# Mutational analysis of a minibinder against a tRNA methyltransferase

Target, tRNA1(Val) (adenine(37)-N6)-methyltransferase from Prevotella brunnea: MGFTFKQFHIEQDHCGMKVGTDGVLLGAWAKGGKKILDIGTGTGLIALMMAQRHPKALIEAVEINSTAAEQAEKNFEHSPFKKRIILHKESLQQFYEKMTSQNLLEHYDAIVSNPPFFINSMKNSEQNKSMARHADTLPYQDLMKCGERLLHPNGTFSLIVPIDCKDKLESEAVFNGFTISKIVYLKTKMNKVTRRILVEFKKKSEGFDIEWQCLMDEQNNKSDWYKNLTKEFYIK

Starting minibinder, 72 residues: MKEIIMILMILYDIVKMIVDILVKKVEENDDDDEENKENIEILKPLYIIKQPVLKKEFELYKKLMKEEKKKQ

Predicted complex (target, then binder):
């Protein structure tokens, strides 16, 4: 079972992950470059999208979950981009240590991540102690620290997160030396509240753009913005 | 140094509060046009100012933490 885009296919039955709107939004929106890192690649969706958008880029993908990483490997192998995508089946910390030992810090023109969030602010704040003890993946602190160290001085680090995580993400990013350069507040429809943001960080202060965008129009069709953003990916 | 950090924290909180109010005003407006353009024109410079204030707060905080660690 899977999801087919214009140029590649995502198989997703065996990893517990499905193609979601968040991954498509980030993969279509984020800046790229010649060397691109996808942190927490899951099924490989964003890595494949970046490879399609950047025909000469080398894409590296990091995924700690072995079932997801095996699925991503197959998706890369079955894609037309397999020669330009390298999968690292390891934690971000292990990957970072390896890059440090190889003297490959400040290496990437772009880093992208759709990190998992197990906690919404109201429900999960009462359970944070339990979730923190069992967290074995990518906290914001390590994500921002490793991201800053791995990113070229002129590079971009782009993410999609729930609106409830904005202040924490921004604070951790600034603490590690990033400046926010773009933010898109994403609504499902006009007259709804923002649920997600797309955020671009840079290591230098050079401009700032802010937008509000809707995914759907008043007739429950994809908005013009969403259609134009994703037209090279969705078949329909 | 603690006093300067406190001043930067207060300044950041004030600017952030104004930014958050303006963000909410734009969000609640039915994508109407001239009011949102005016709010965004005020919002952008405030958002830009907010960032270096926070950076300086954290820079000084890191220095303070280094100094306290040496005393141990």
């Amino acid at each position: 079972m899977g999801f087919t885009f214009k140029q590649f296919h995502i198989e997703q039955d065996h990893c517990g992950m499905k193609v979601g709107t968040d991954g498509v939004l980030l993969g279509a929106w984020a800046k790229g470059g010649k060397k691109i890192l996808d942190i927490g690649t899951g099924t490989g969706l964003i890595a494949l999208m970046m490879a399609q958008r950047h025909p000469k880029a080398l894409i590296e993908a990091v995924e700690i979950n072995s079932t997801a990483a095996e699925q991503a490997e197959k998706n890369f192998e079955h894609s037309p981009f397999k020669k330009r995508i390298i999968l690292h089946k390891e934690s971000l910390q292990q990957f970072y240590e390896k890059m440090t030992s190889q003297n490959l810090l400040e290496h990437y023109d772009a880093i992208v991540s759709n990190p998992p969030f197990f906690i919404n602010s109201m429900k999960n704040s009462e359970q944070n102690k339990s979730m923190a003890r069992h967290a074995d993946t990518l906290p914001y602190q390590d994500l921002m620290k490793c991201g800053e160290r791995l990113l070229h001085p002129n590079g971009t680090f782009s993410l999609i997160v729930p609106i409830d995580c904005k202040d924490k993400l921004e604070s951790e990013a600034v603490f590690n030396g990033f400046t926010i350069s773009k933010i898109v507040y994403l609504k499902t429809k006009m007259n709804k509240v923002t649920r997600r943001i797309l955020v671009e960080f840079k290591k230098k202060s050079e401009g700032f753009d802010i937008e509000w965008q809707c995914l759907m129009d008043e007739q429950n069709n994809k908005s013009d913005w969403y259609k134009n953003l994703t037209k090279e990916f969705y078949i329909k | 140094m603690k006093e300067i950090i406190m001043i930067l924290m207060i300044l950041y909180d004030i600017v952030k509060m104004i930014v958050d109010i303006l963000v909410k005003k734009v969000e609640e407006n039915d994508d109407d046009d001239e009011e949102n353009k005016e709010n965004i024109e005020i919002l952008k410079p405030l958002y830009i100012i907010k960032q270096p204030v926070l950076k300086k707060e954290f820079e000084l905080y890191k220095k303070l933490m280094k100094e306290e660690k040496k005393k141990q």

The site spans a target helix carrying Glu170, Val174 and Phe175, and neighbouring strands and loops that present Ile180, Tyr185, Phe208, Ile210 and Trp212. Binder helix 1 lies against Tyr185 and Trp212 and hydrogen-bonds to Lys187 and Thr194, while helix 2 runs from Trp212 past Phe208 to Phe175. Throughout, residues numbered 72 or below belong to the binder, and higher numbers belong to the target.

All structures and binding effects described here are computed, not measured. Each step applies mutations to the running best, initially the starting design, and is compared with it.

## 1. E27M, Y47L and K62F

Together, E27M, Y47L and K62F are predicted to destabilize the complex greatly. In the starting design, Glu27 on helix 1 hydrogen-bonds to target Thr194, Tyr47 on helix 2 rests against Ile180, Phe208 and Ile210, and Lys62 bonds to the Phe175 backbone. Each replacement removes a polar group, which may cost hydrogen bonds, but the variant cannot be placed reliably enough to tell.

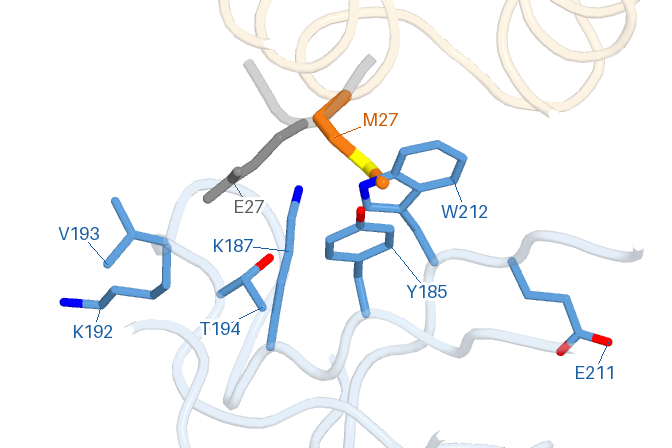
E27M laid onto the earlier pose, with the old side chain gray, the new one orange and target residues, including Lys187, Val193 and Thr194, blue. Only one of the repeated predictions is pictured each time, with dashes for its possible hydrogen bonds; a bond that most other predictions lack is treated as absent in the text.

## 2. D31F and Y47R

Computed binding goes down sharply with D31F and Y47R. In the binder loop, Asp31 only grazes Met190, whereas Phe31 lies against Lys187, Met190 and Trp212. Arg47 keeps Phe208 and forms a salt bridge with Glu170, but it leaves Ile180 and Ile210 and brings its positive charge near Lys166. Glu27 also loses its bond to the Thr194 backbone. These losses apparently outweigh the new contacts.

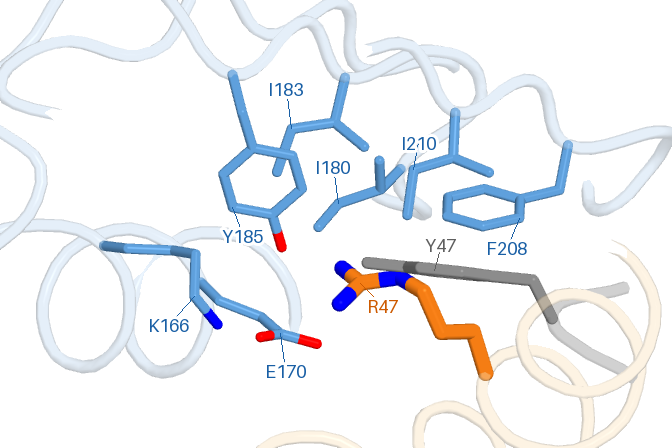
Y47R beside target Lys166, Glu170, Ile180, Phe208 and Ile210.

## 3. E27Q and L54F

The variant carrying E27Q and L54F comes out far behind in the prediction. Glutamine keeps the length of Glu27 but removes the charge that may strengthen its bonds to Thr194. Phenylalanine adds a rigid ring where Leu54 meets Val174. With no dependable model of the bound variant, either could be responsible.

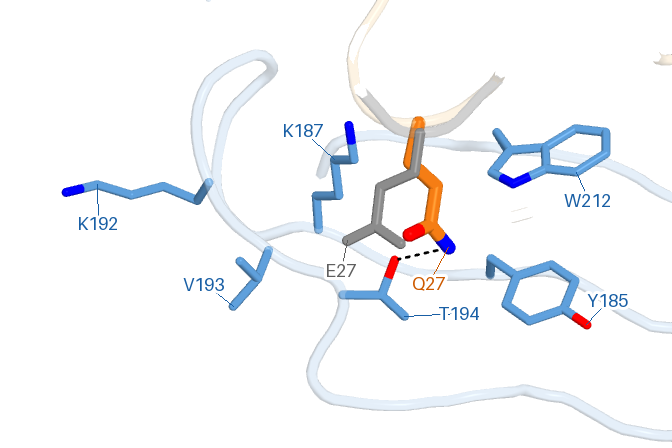
E27Q near target Lys187, Val193, Thr194 and Trp212.

## 4. Y47F, L54M and K55M

Predicted affinity decreases with Y47F, L54M and K55M, all on helix 2. Phe47 retains Ile180 and Phe208 but no longer reaches Ile210, and Met54 adds Glu170 to the existing Val174 contact. Met55 still lies against Val174 and Thr179 but cannot donate the hydrogen bond that lysine makes to Thr179. That bond and the Ile210 contact are plausible sources of the loss.

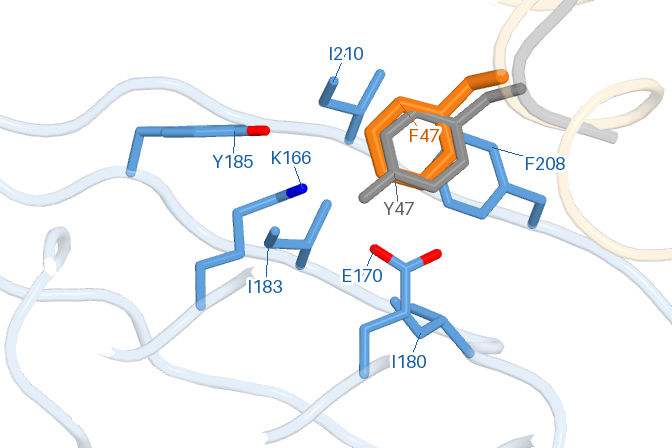
Y47F among target Glu170, Ile180, Phe208 and Ile210.

## 5. Y47V and L54W

Combining Y47V with L54W is expected to reduce affinity greatly. Valine is probably too short to cover Ile180, Phe208 and Ile210 as tyrosine does, and tryptophan may crowd the place of Leu54 beside Val174. Both ideas rest on the old contacts, since the variant's position on the target is uncertain.

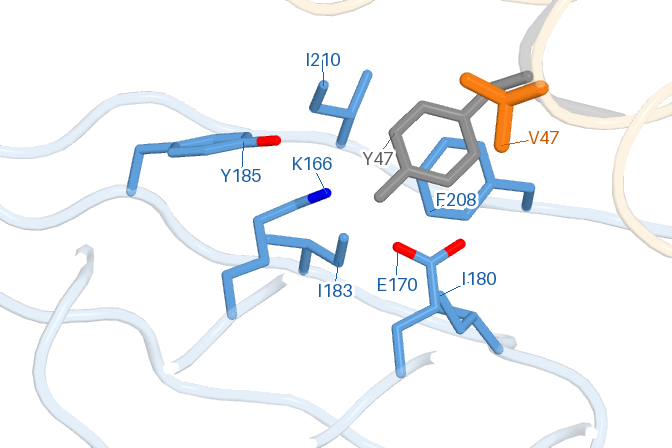
Y47V facing target Ile180, Phe208 and Ile210.

## 6. Y47L, K55M and F58E

With Y47L, K55M and F58E, computed binding goes down steeply. The mutations remove the ring at 47 and the amine that bonds to Thr179. They also put a carboxylate where Phe58 covers Ser171, Val174 and Phe175, a largely nonpolar patch unlikely to repay the cost of stripping water from a charge. No trustworthy bound structure emerges to show the new contacts.

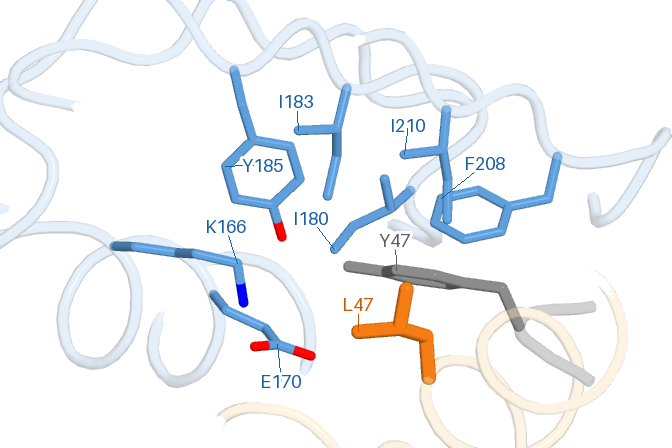
Y47L with target Ile180, Tyr185, Phe208 and Ile210.

## 7. V23A and K50E

V23A with K50E is predicted to destabilize the complex. Val23 sits against Tyr185 and Trp212, which the smaller alanine scarcely reaches. Reversing the charge at 50 relieves a repulsion from Lys166 but turns the salt bridge with Glu170 into another repulsion. Elsewhere, Ile40 leaves Trp212. A new Tyr47 hydrogen bond to Tyr185 and a Tyr61 contact with His134 seem insufficient to compensate.

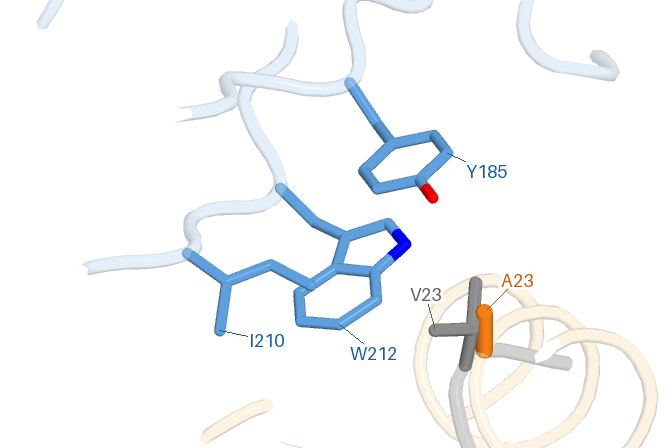
V23A opposite target Tyr185, Ile210 and Trp212.

## 8. E27L, D31E and K55S

Predicted affinity decreases greatly on introducing E27L, D31E and K55S. A leucine side chain cannot accept hydrogen bonds from Thr194, and serine may be too short to reach Val174 and Thr179 as Lys55 does. D31E lengthens a loop residue that has only marginal contact with Met190. The new binding geometry is unresolved, so these explanations remain tentative.

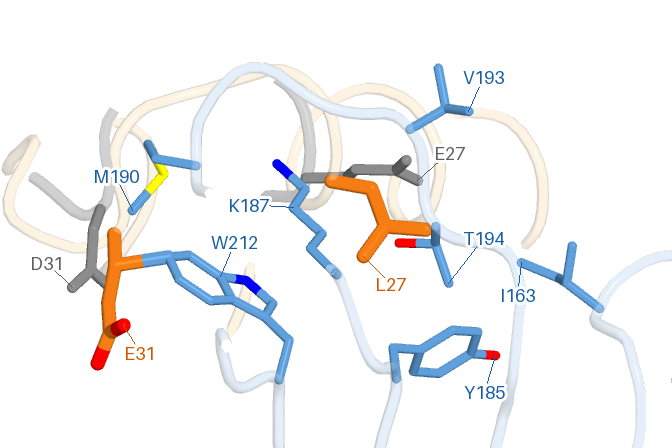
E27L and D31E near target Lys187, Met190, Val193 and Thr194.

## 9. I48L and L54F

The pair I48L and L54F comes out far behind in the prediction, leaving the starting design as the running best. Leu48 nearly loses the contact that isoleucine makes with Phe208, while Phe54 touches Ser171 as well as Val174. Leu43 and Tyr47 both leave Ile210, and Lys55 loses its bond to Thr179. Both mutations preserve hydrophobicity, suggesting that side-chain shape matters to how helix 2 is seated.

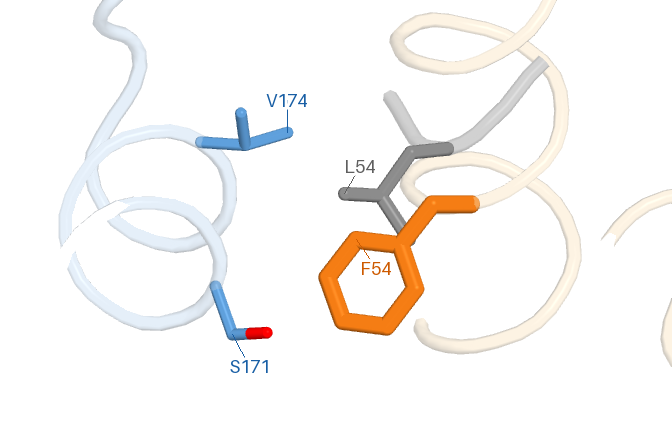
L54F next to target Ser171 and Val174.

## 10. V23I, N36S and L43I

Predicted affinity increases with V23I, N36S and L43I, and this variant becomes the running best. Ile23, one carbon larger than valine, keeps Tyr185 and Trp212 and also reaches Ile210. Ile43 retains Ile210 but gives up Trp212, and neither residue at 36 has a lasting target contact.

Nearby, Lys44 gains a salt bridge with Asp209, and Tyr47 exchanges Ile210 for contact and a hydrogen bond with Glu170. A closer fit around Ile210 may underlie the gain, although no single mutation can be credited.

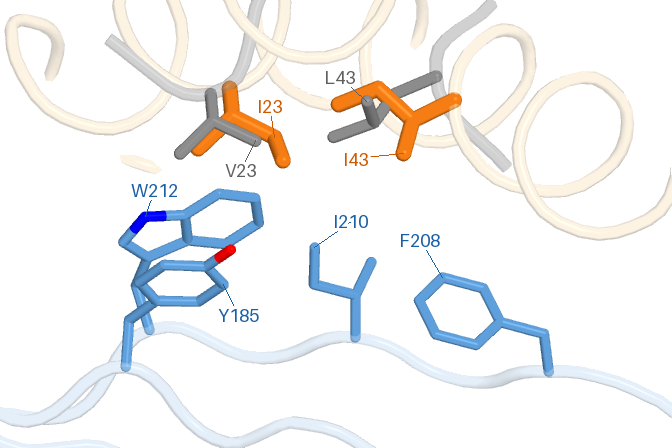
V23I and L43I against target Tyr185, Phe208, Ile210 and Trp212.

## 11. I23V and I43L

The reversions I23V and I43L are expected to reduce affinity greatly. The binder shifts: Val23 leaves Tyr185, Ile210 and Trp212 and only brushes Lys166, while Leu43 takes over that patch. Glu27 turns toward Lys166 and Tyr185, losing its bond to the Thr194 backbone, and the salt bridge from Lys16 to Asp167 breaks.

Because Ser36 remains, the result supports the value of the isoleucines as a pair. The contacts do not explain why a sequence so close to the start sits differently.

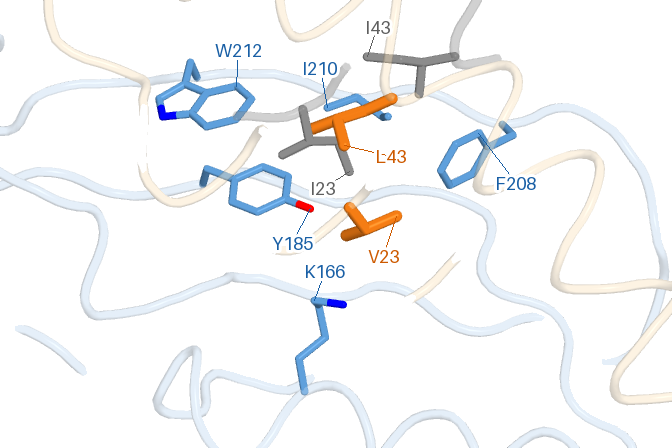
I43L and I23V with target Lys166, Tyr185, Ile210 and Trp212.

## 12. I23Y, Q51V and F58M

Computed binding goes down sharply for I23Y, Q51V and F58M. Tyrosine may be too bulky for the space Ile23 fills between Tyr185, Ile210 and Trp212. Valine cannot reproduce the hydrogen bond from Gln51 to the Ile180 backbone, and methionine lacks the flat face that Phe58 presents to Arg133, Val174 and Phe175. No reliable placement is available to check these possibilities.

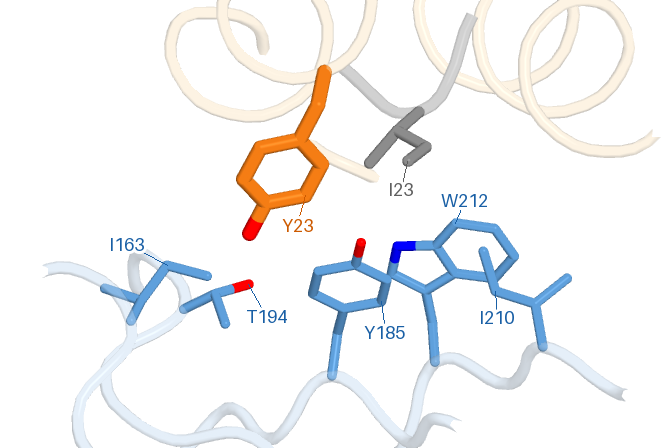
I23Y amid target Ile163, Tyr185, Ile210 and Trp212.

## 13. E27D and D30K

E27D and D30K are predicted to stabilize the complex, and both are carried into the running best. Asp27 preserves the hydrogen bonds of Glu27, from its own backbone to Lys187 and to the backbone and side chain of Thr194. It adds a hydrogen bond to Trp212 and close contact with Val193 and Thr194. In the loop, Lys30 reaches Asn191, whereas Asp30 has no persistent partner in the preceding running best.

The shorter acid may draw the end of helix 1 closer to the target, but its contribution cannot be separated from that of Lys30.

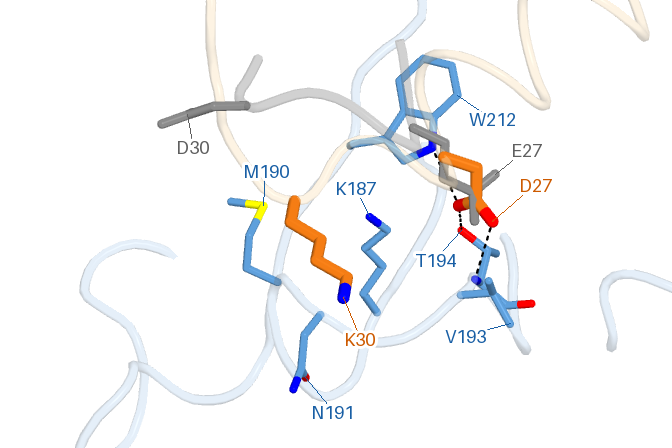
E27D and D30K beside target Lys187, Asn191, Val193, Thr194 and Trp212.

## 14. L11Q and D31S

A large decrease in predicted affinity follows L11Q and D31S. Position 11 on helix 1 has no consistent target contact before or after. Ser31 meets Trp212, where Asp31 merely skims Met190. Asn29 gains a backbone bond to Lys187 and Lys30 touches Met190, while Lys55 loses its bond to Thr179. These contacts do not readily explain so large a loss; Leu11 might instead support the binder's own fold.

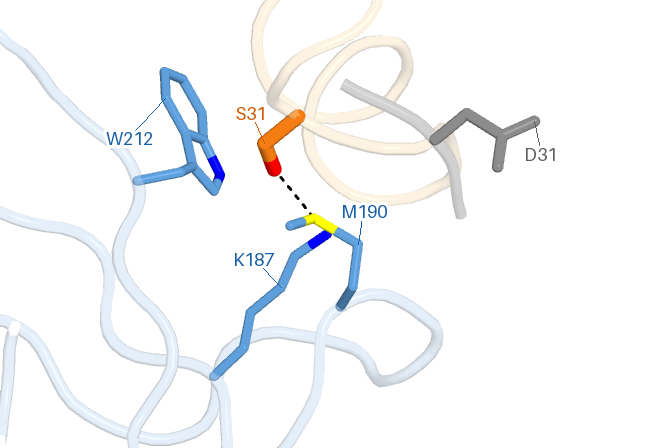
D31S near target Lys187, Met190 and Trp212, with the old binder laid onto the new pose.

## 15. D27E, E57D and F58H

The combination of D27E, E57D and F58H comes out far behind in the prediction. Its bound arrangement is uncertain. Shortening Glu57 may break its salt bridge to Arg133 and hydrogen bond to His134, and histidine offers Val174 and Phe175 a smaller, more polar ring than Phe58. Glutamate at 27 could forfeit the bond to Trp212, but earlier designs accommodate it, so it is unlikely to be the whole cause.

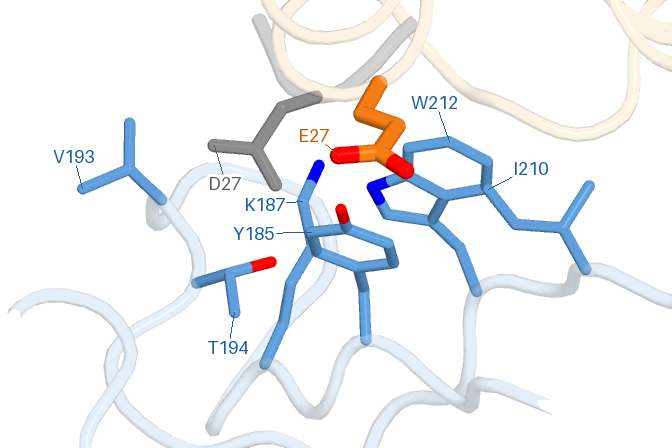
D27E laid onto the earlier pose, with target Lys187, Val193, Thr194 and Trp212.

## 16. I23W, D27L and D31Y

I23W, D27L and D31Y are together expected to reduce affinity severely. Tryptophan may overfill the space beside Tyr185 and Ile210, leucine removes the carboxylate that bonds to Thr194 and Trp212, and tyrosine adds bulk near Met190. The variant has no well-defined binding mode, so its own contacts are unknown.

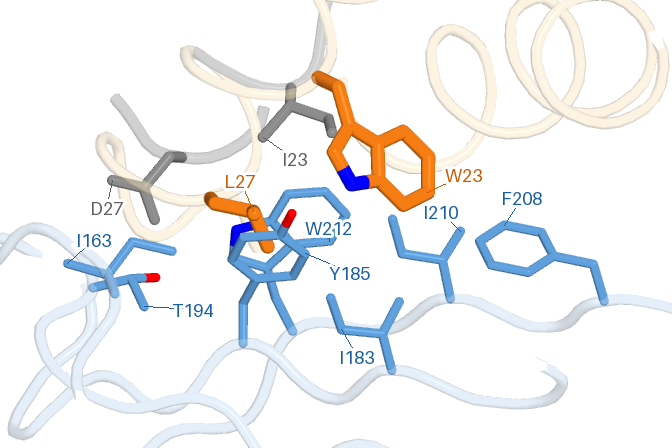
D27L and I23W laid onto the earlier pose, with target Tyr185, Thr194, Ile210 and Trp212.

## 17. V26G and Q51T

With V26G and Q51T, computed binding goes down by a wide margin. Glycine removes the side chain that meets Trp212 and tends to loosen helices. Threonine is polar but probably too short to bond to the Ile180 backbone as Gln51 does. Neither effect can be confirmed, as the model does not settle on a bound position.

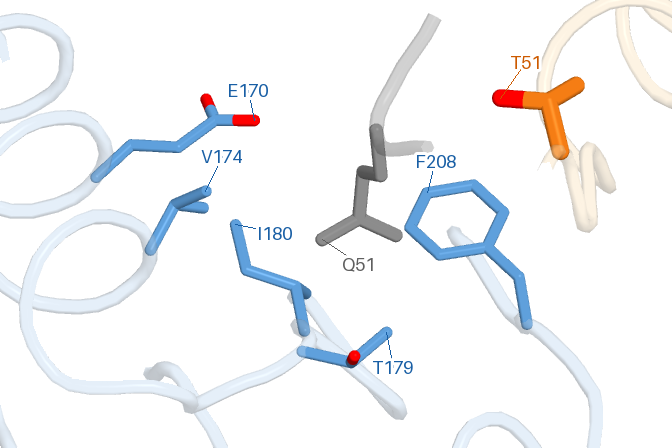
Q51T laid onto the earlier pose, near target Val174, Thr179 and Ile180.

## 18. K66R and K69A

Predicted affinity is essentially unchanged by K66R and K69A, and they are not carried forward. Both positions lie toward the end of helix 2, where neither the old nor the new residues engage the target persistently, which probably explains the tolerance.

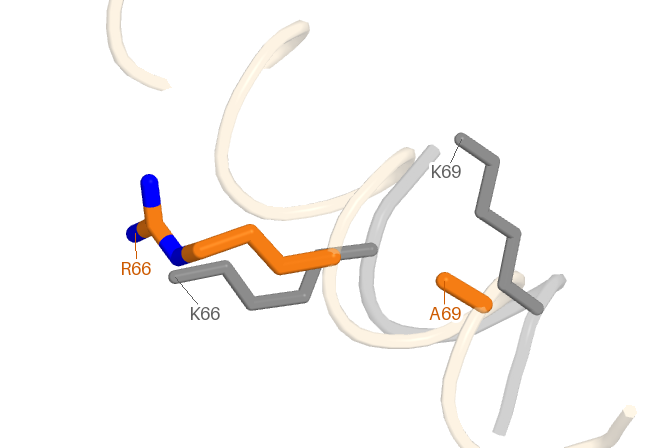
K66R and K69A, with no target residue close enough to be drawn.

## Final design

The overall best is the design from step 13, carrying V23I, E27D, D30K, N36S and L43I. It comes out far ahead of the start in the prediction, and its interface is modelled with confidence.

Final sequence: MKEIIMILMILYDIVKMIVDILIKKVDENKDDDEESKENIEIIKPLYIIKQPVLKKEFELYKKLMKEEKKKQ

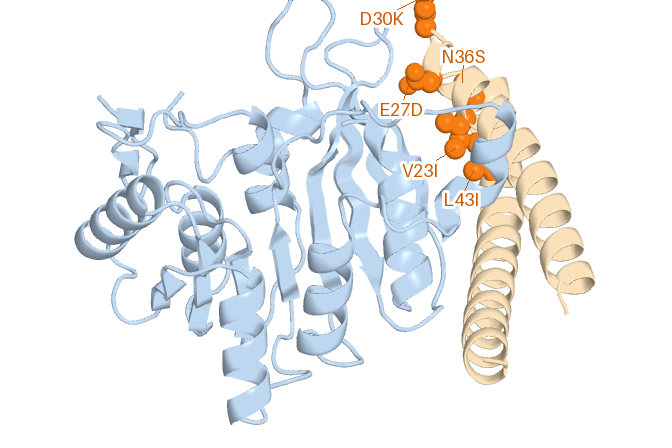
The whole final complex, with the target pale blue, the binder pale orange and side chains that differ from the start as orange spheres.

## What the predictions favor

Because mutations are made in groups, preferences at single positions are inferences. On helix 1, the predictions favor a medium-sized, branched hydrophobic residue against target Tyr185, Ile210 and Trp212. Ile23 fares best, paired with Ile43 on helix 2, while Val26 and Ile40 also cover Trp212. Position 27 favors a carboxylate that can bond to Thr194, preferably aspartate accompanied by Lys30.

On helix 2, the favored design keeps Tyr47 against Glu170, Ile180 and Phe208, Ile48 on Phe208, Leu54 on Val174, and Phe58 across Val174 and Phe175. Long polar side chains surround these contacts. Gln51, Lys55 and Lys62 hydrogen-bond to Ile180, Thr179 and Phe175, respectively, and Lys16, Lys44, Lys50 and Glu57 form salt bridges with Asp167, Asp209, Glu170 and Arg133.

The changes to avoid are those found in variants with lower predicted affinity: alanine or an aromatic ring at 23, an uncharged residue at 27, an acid at 50, a shorter side chain at 51, an aromatic ring at 54, and the replacements tried for Tyr47, Lys55 and Phe58. Overall, the predictions favor small adjustments of side-chain length and branching that preserve the hydrogen bonds to the target's backbone.